Side-chain replacements in a minibinder against a YchJ family protein

The binder covered a surface where helices met strands on a YchJ family protein from Spirosomataceae. Aromatic and aliphatic side chains made up part of this site, with polar and charged groups on the neighbouring strands and loops. The binder itself had 67 residues and faced the target mainly through its first helix, its second helix and the loop between them.

Target sequence: MTSTCFCGSTLPFDECCGNIISGKRTAVTALELMKSRYSAYCVVAGDYLIATTHSSKRAQFDKASIEQWAKESQWKGLKIISTAKGSALDSQGEVAFQALYIDESKKSRVHYEHSLFVKEHNQWFYLSGKTIAINRNDDCPCGSGKKYKKCCGA

Starting binder sequence: NDEREIRKLLRLAAKQENFYQIFFFFPILRRLAKKTGDKQLSRMLDKFSETLEIEEFKRFIEEYLKQ

All structures and binding outcomes here were computed predictions, and none was checked by experiment. Each design was made from, and compared with, the best one so far, called the reference. Replacements always refer to the binder.

Design 1. L12N in the first helix and Q16Y in the following loop were together predicted to bind far worse than the starting sequence. The binder's Leu12 had rested against target Gln60, while its Gln16 had hydrogen-bonded to that residue's backbone and touched target Phe61. The variant could not be placed reliably on the target. Either the lost nonpolar contact or the bulky new ring could have been responsible.

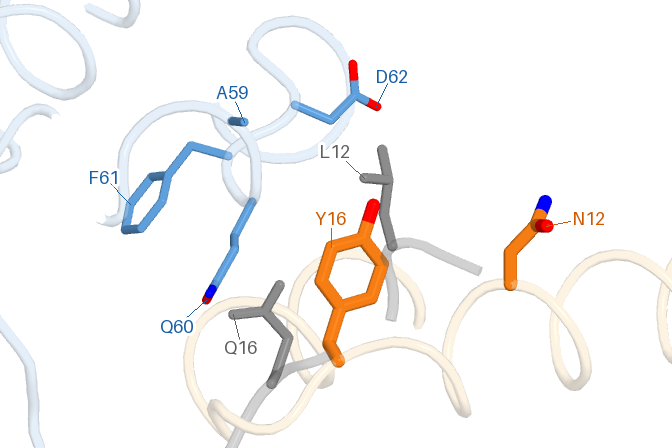
L12N and Q16Y near target Gln60 and Phe61, with old side chains in gray, new ones in orange and target residues in blue. These views use one predicted model apiece and draw its polar contacts as dashes; a bond that most other predictions lack is treated as absent in the text.

Design 2. With F24G and R31N, both in the second helix, predicted binding was far worse, and no trustworthy complex emerged. Binder Phe24 had sat among target Tyr41, Phe61, Ile66 and Trp69, whereas binder Arg31 had only grazed target Gln68. Glycine would leave that hydrophobic patch uncovered and tends to loosen helices, which made it the likelier cause, although it was not tested alone.

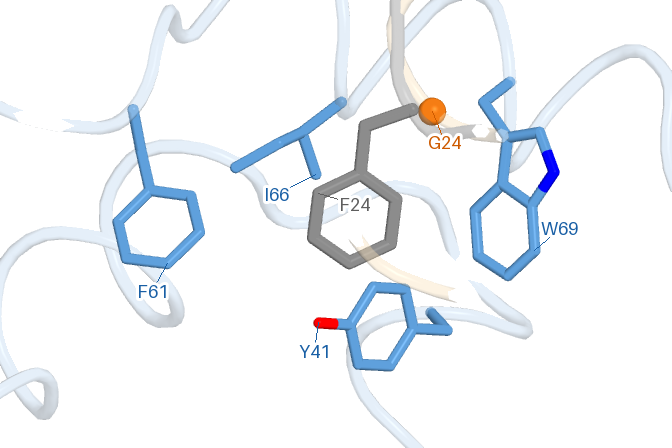
F24G, overlaid on the reference pose, among target Tyr41, Phe61, Ile66 and Trp69.

Design 3. L9Y in the first helix came with F24H in the second, and the pair was predicted to bind better. Binder His24 kept a ring against target Tyr41, Ile66 and Trp69 and added a hydrogen bond to Tyr41. Binder Leu9 had leaned on target Asp62, but Tyr9 only brushed it and target Ser65. Elsewhere, binder Tyr20 traded its contacts with target Val110 for Tyr41 and Trp69, and binder Lys8 lost a salt bridge to target Asp62. A polar ring plausibly suited a patch containing a tyrosine hydroxyl, though the credit could not be divided. Both replacements entered the reference.

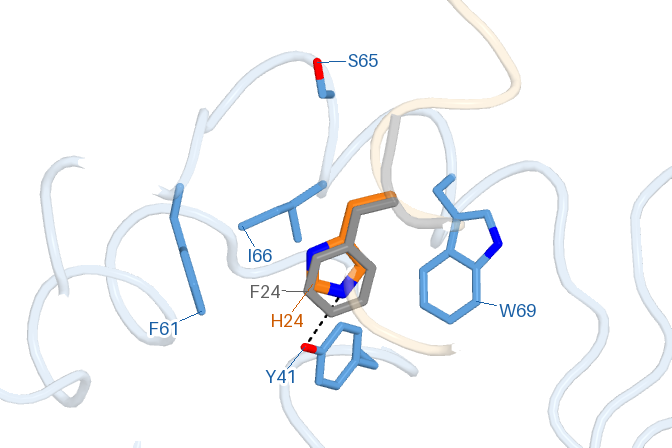
F24H beside target Tyr41, Phe61, Ile66 and Trp69.

Design 4. F23I, alone in the second helix, made predicted binding far worse. Binder Phe23 had lain against target Trp69 and Arg109, and with isoleucine no dependable binding mode was found. A flat ring can pack broadly against tryptophan and arginine, which a shorter, branched side chain probably could not match.

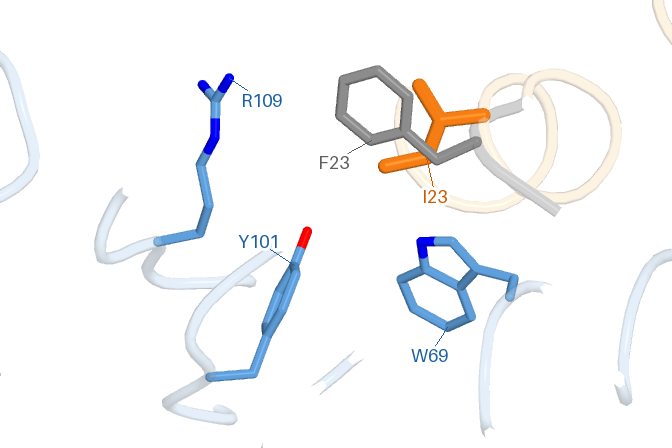
F23I near target Trp69, Tyr101 and Arg109.

Design 5. The combination of K15F in the first helix and N18R in the loop was predicted to bind far worse. Binder Lys15 had touched target Gln60. Binder Asn18 had met target His111 and hydrogen-bonded to Glu113 and the backbone of Gly129. The variant's position was uncertain, but arginine may have been too long for that compact polar arrangement.

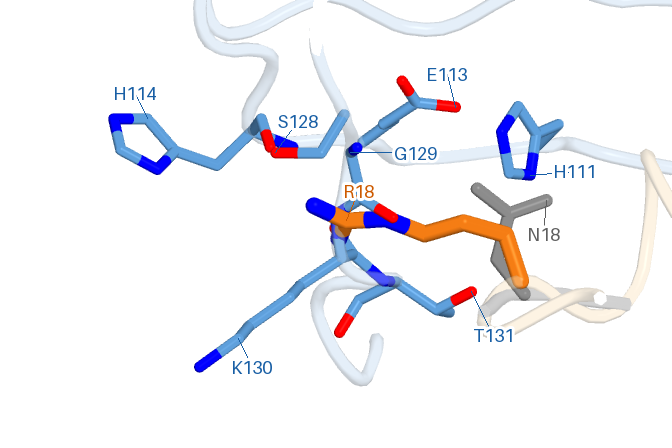
N18R, superimposed on the reference pose, near target His111, Glu113 and Gly129.

Design 6. F23I and H24D changed adjacent positions in the second helix, and the modelled binding was far worse, with no credible placement. Both rings that had met target Trp69 were gone, and aspartate would have brought a charge into largely nonpolar surroundings. Since F23I had been very damaging alone, this design said little about Asp24 in the binder.

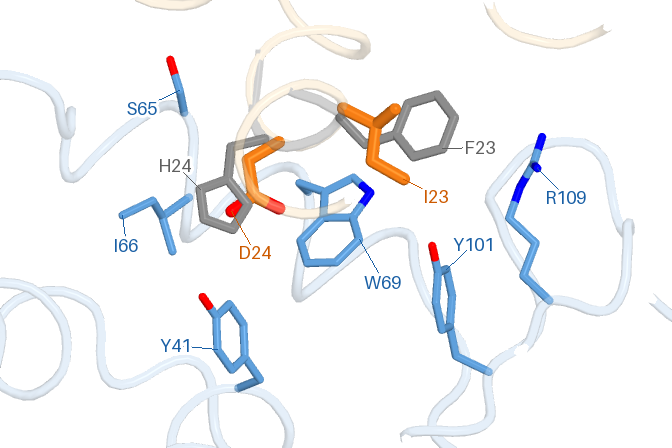
F23I and H24D, laid over the reference pose, with target Tyr41, Ile66, Trp69 and Arg109.

Design 7. N18R by itself was predicted to bind far worse and gave no reliable complex. This loop replacement was therefore enough to account for design 5. Arginine might have seemed a natural partner for target Glu113, but the short amide of binder Asn18 had reached both that carboxylate and the target backbone. Fit apparently mattered more than opposite charge.

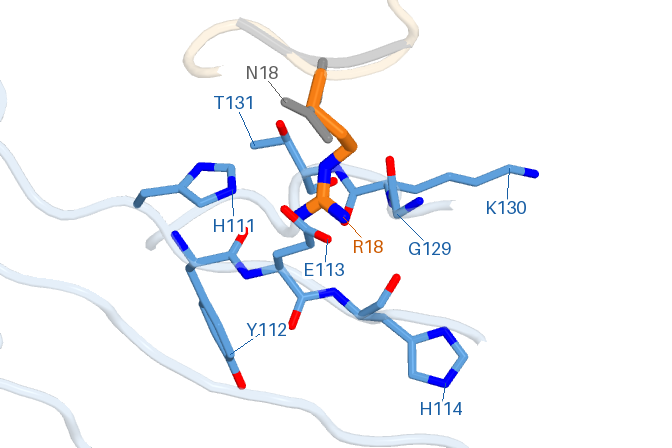
N18R, placed on the reference pose, beside target His111, Glu113, Gly129 and Thr131.

Design 8. Pairing K15T in the first helix with F23I in the second led to far worse predicted binding. The original lysine had contacted target Gln60, and the phenylalanine target Trp69 and Arg109. No new contacts could be assigned with confidence. Threonine did not rescue the isoleucine replacement, and its own effect remained unknown.

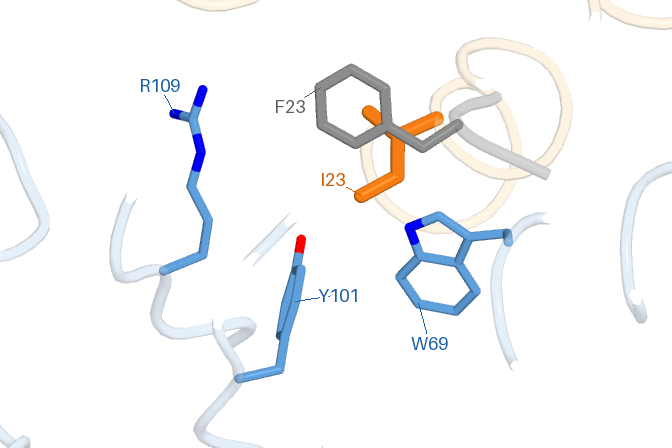
F23I alongside target Trp69, Tyr101 and Arg109.

Design 9. Y20A and F23A, both in the second helix, gave a design expected to bind far worse. Binder Tyr20 had reached target Tyr41, Trp69, Trp75, Tyr101 and His111, of which alanine retained only His111. Binder Ala23 kept target Trp69 but lost Arg109. The binder still docked, and its Phe19 exchanged packing against target Thr131 for a backbone hydrogen bond, but two methyl groups probably covered too little of this aromatic surface.

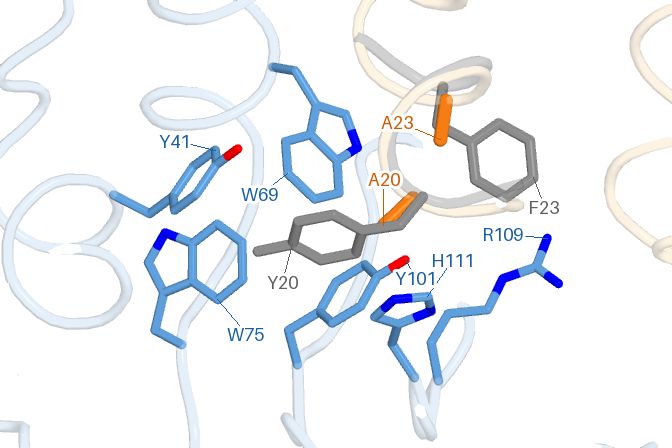
Y20A and F23A among target Tyr41, Trp69, Trp75, Tyr101, Arg109 and His111.

Design 10. After the single replacement F25L in the second helix, the binder was predicted to bind far worse and had no well-defined position. Its Phe25 had touched only target Ser65, a contact too modest to explain so large a loss. The ring may also have supported the binder's own fold.

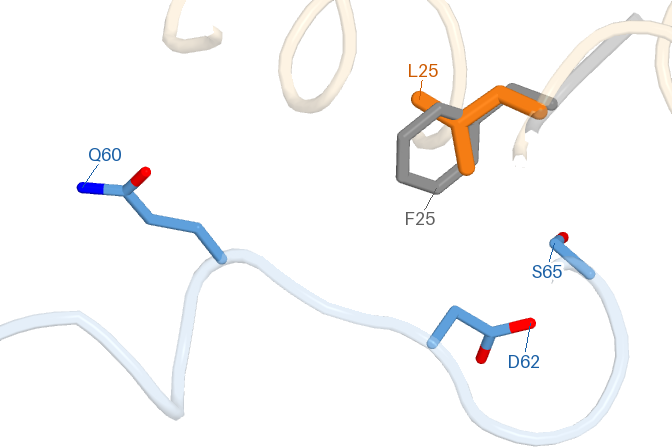
F25L near target Gln60, Asp62 and Ser65.

Design 11. For N18H in the loop with Y20D in the second helix, the prediction was far worse binding, without a convincing complex. Histidine may not have reproduced the hydrogen bonds from binder Asn18 to target Glu113 and Gly129. Aspartate, meanwhile, would have been costly to bury among the target rings that binder Tyr20 had covered. The two effects could not be separated.

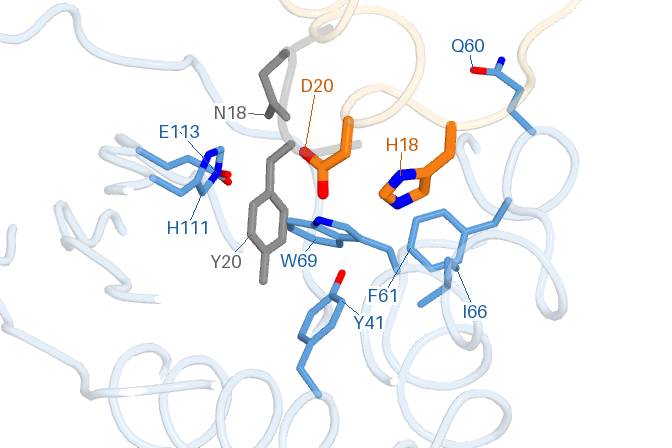
N18H and Y20D with target Tyr41, Trp69, His111 and Glu113.

Design 12. F19Q, at the start of the second helix, was predicted to bind better. Binder Phe19 had rested on target His111 and Thr131. Glutamine gave up the histidine contact but stayed against the threonine and hydrogen-bonded to it. An amide thus appeared to suit this polar spot on the strand better than a nonpolar ring, and the replacement was carried forward.

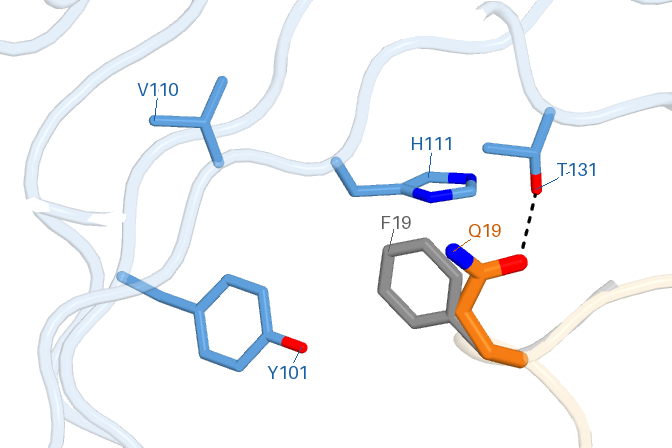
F19Q beside target His111 and Thr131.

Design 13. The loop replacement E17T left predicted binding worse. Binder Glu17 had formed a salt bridge with target Lys57, touched Ser128 and hydrogen-bonded to the backbone of Gly129. The short, neutral threonine scarcely reached that glycine and made none of the other contacts. Loss of charge, reach or both could have explained the result.

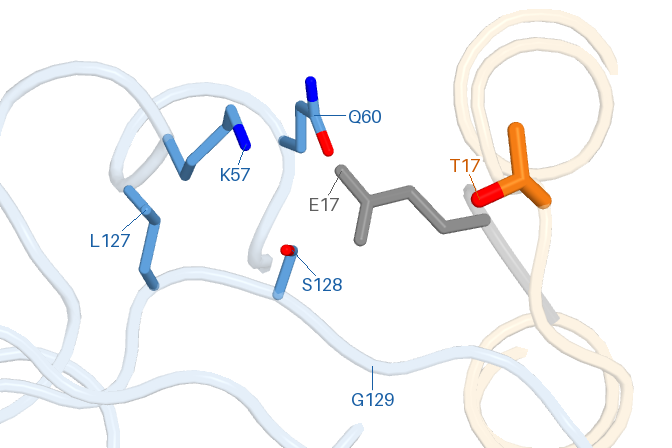
E17T near target Lys57, Ser128 and Gly129.

Design 14. A design carrying H24L and R30T in the second helix was predicted to bind far worse and could not be docked with confidence. Leucine could not supply the hydrogen bond from binder His24 to target Tyr41, and it lacked the flat ring shared by histidine and phenylalanine. Threonine removed the charge that binder Arg30 had paired with target Glu104. Either loss might have dominated.

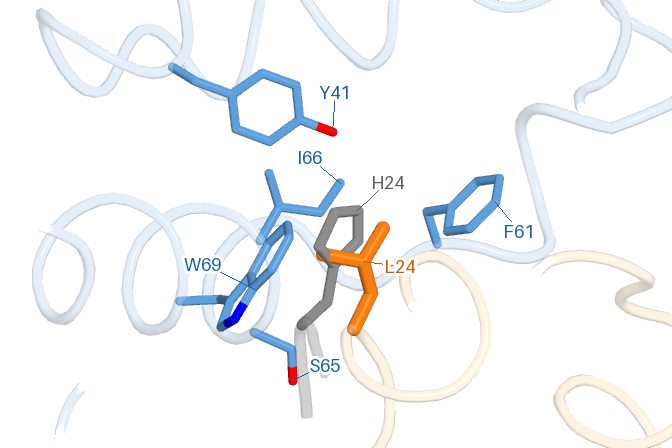
H24L among target Tyr41, Phe61, Ile66 and Trp69.

Design 15. Y20M and I28G, both in the second helix, together gave better predicted binding. Binder Met20 kept the tyrosine's contacts with target Tyr41, Trp69 and His111, though not Trp75 or Tyr101. Binder Ile28 had touched target Ser65 and Gln68, whereas glycine made no consistent contact. A smaller set of contacts did not explain the gain. Flexible, nonpolar methionine may have settled more comfortably among the rings, but neither replacement was tested alone. Both joined the reference.

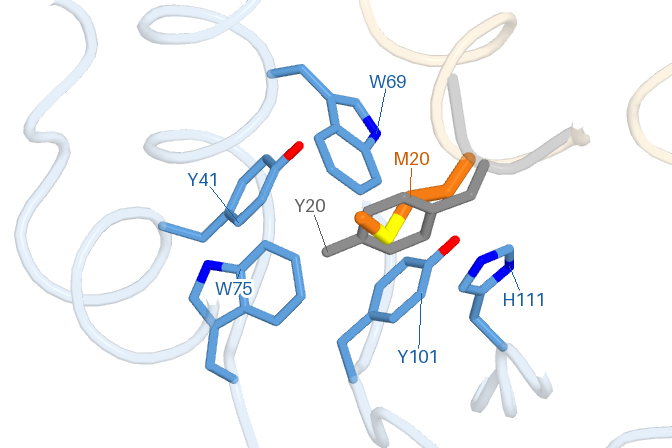
Y20M with target Tyr41, Trp69, Trp75, Tyr101 and His111.

Design 16. L12K in the first helix and F23Y in the second were jointly predicted to bind worse. Binder Lys12 swapped leucine's packing against target Gln60 for a salt bridge with Asp62. Binder Tyr23 stayed against target Trp69 and Arg109 and added a hydrogen bond to the arginine. The new polar contacts may not have repaid the lost packing or the cost of shedding water, and the contacts alone did not show which replacement was at fault.

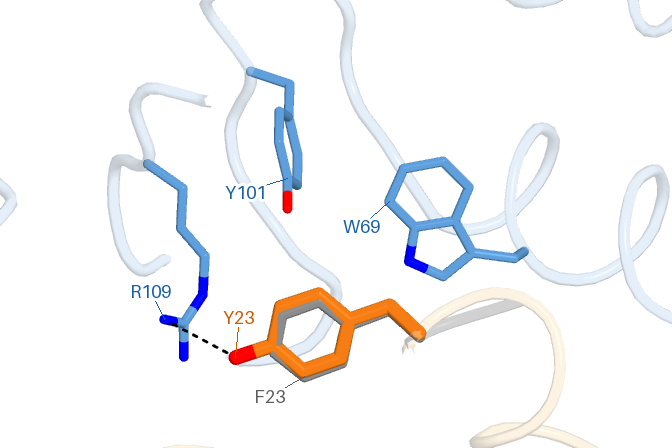
F23Y beside target Trp69, Tyr101 and Arg109.

Design 17. With E17D in the loop, predicted binding was essentially unchanged. Binder Asp17 kept the salt bridge to target Lys57 but lost the contacts with Ser128 and Gly129, while binder Lys15 gained a backbone hydrogen bond with target Gln60. Set beside design 13, this suggested that negative charge mattered more here than length. The reference kept its glutamate.

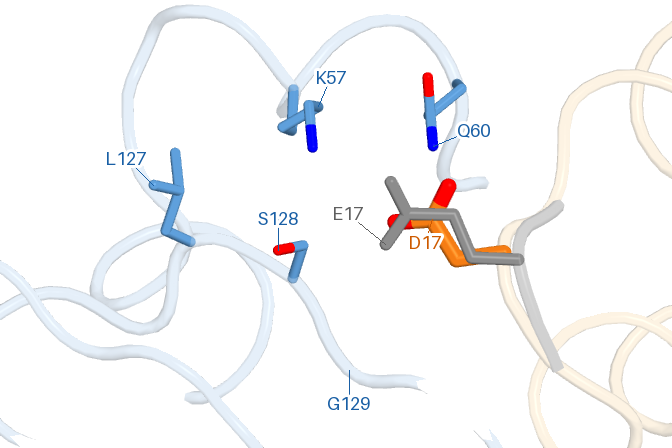
E17D near target Lys57, Ser128 and Gly129.

The best design overall was design 15, which carried L9Y, F19Q, Y20M, F24H and I28G and was predicted to bind far better than the starting binder.

Final binder sequence: NDEREIRKYLRLAAKQENQMQIFHFFPGLRRLAKKTGDKQLSRMLDKFSETLEIEEFKRFIEEYLKQ

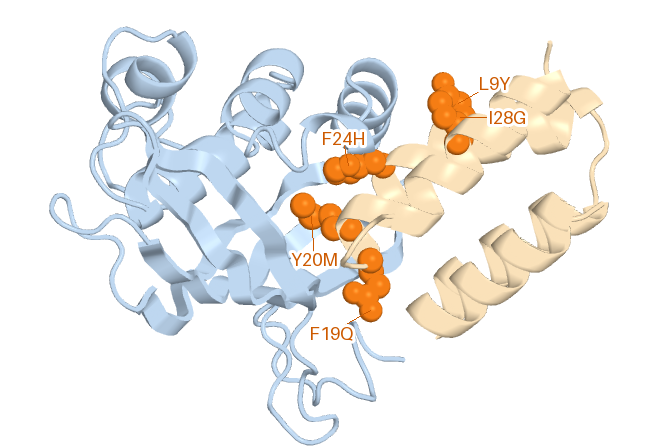
The final complex, with the target in pale blue, the binder in pale orange and the side chains that differ from the start as orange spheres.

The predictions favored a second helix that covered the target's aromatic patch around Tyr41 and Trp69. Binder position 20 suited a sizeable, largely nonpolar side chain, with methionine in the best design. Binder position 23 favored phenylalanine against target Trp69 and Arg109, and position 24 appeared to want a ring, with histidine also bonding to target Tyr41. Phenylalanine was strongly preferred to leucine at binder position 25. The preferences at 20 and 24 rested on paired replacements and were less certain.

Around that core, the predictions favored closely matched polar groups on the binder: an acid at 17 for target Lys57, asparagine at 18 for target Glu113 and Gly129, and glutamine at 19 for target Thr131. The best design also kept its Leu12, Lys15 and Gln16 against target Gln60, its Gln21 bonded to target Tyr126, its Pro27 against target Trp69 and its Arg30 paired with target Glu104, although none of these was varied alone.

The clearest things to avoid in the binder, by these predictions, were branched aliphatic side chains at 23 or 25, arginine at 18 and loss of the charge at 17. Paired replacements also argued against very small or acidic side chains at 20 and 24, where the binder met the target's aromatic rings.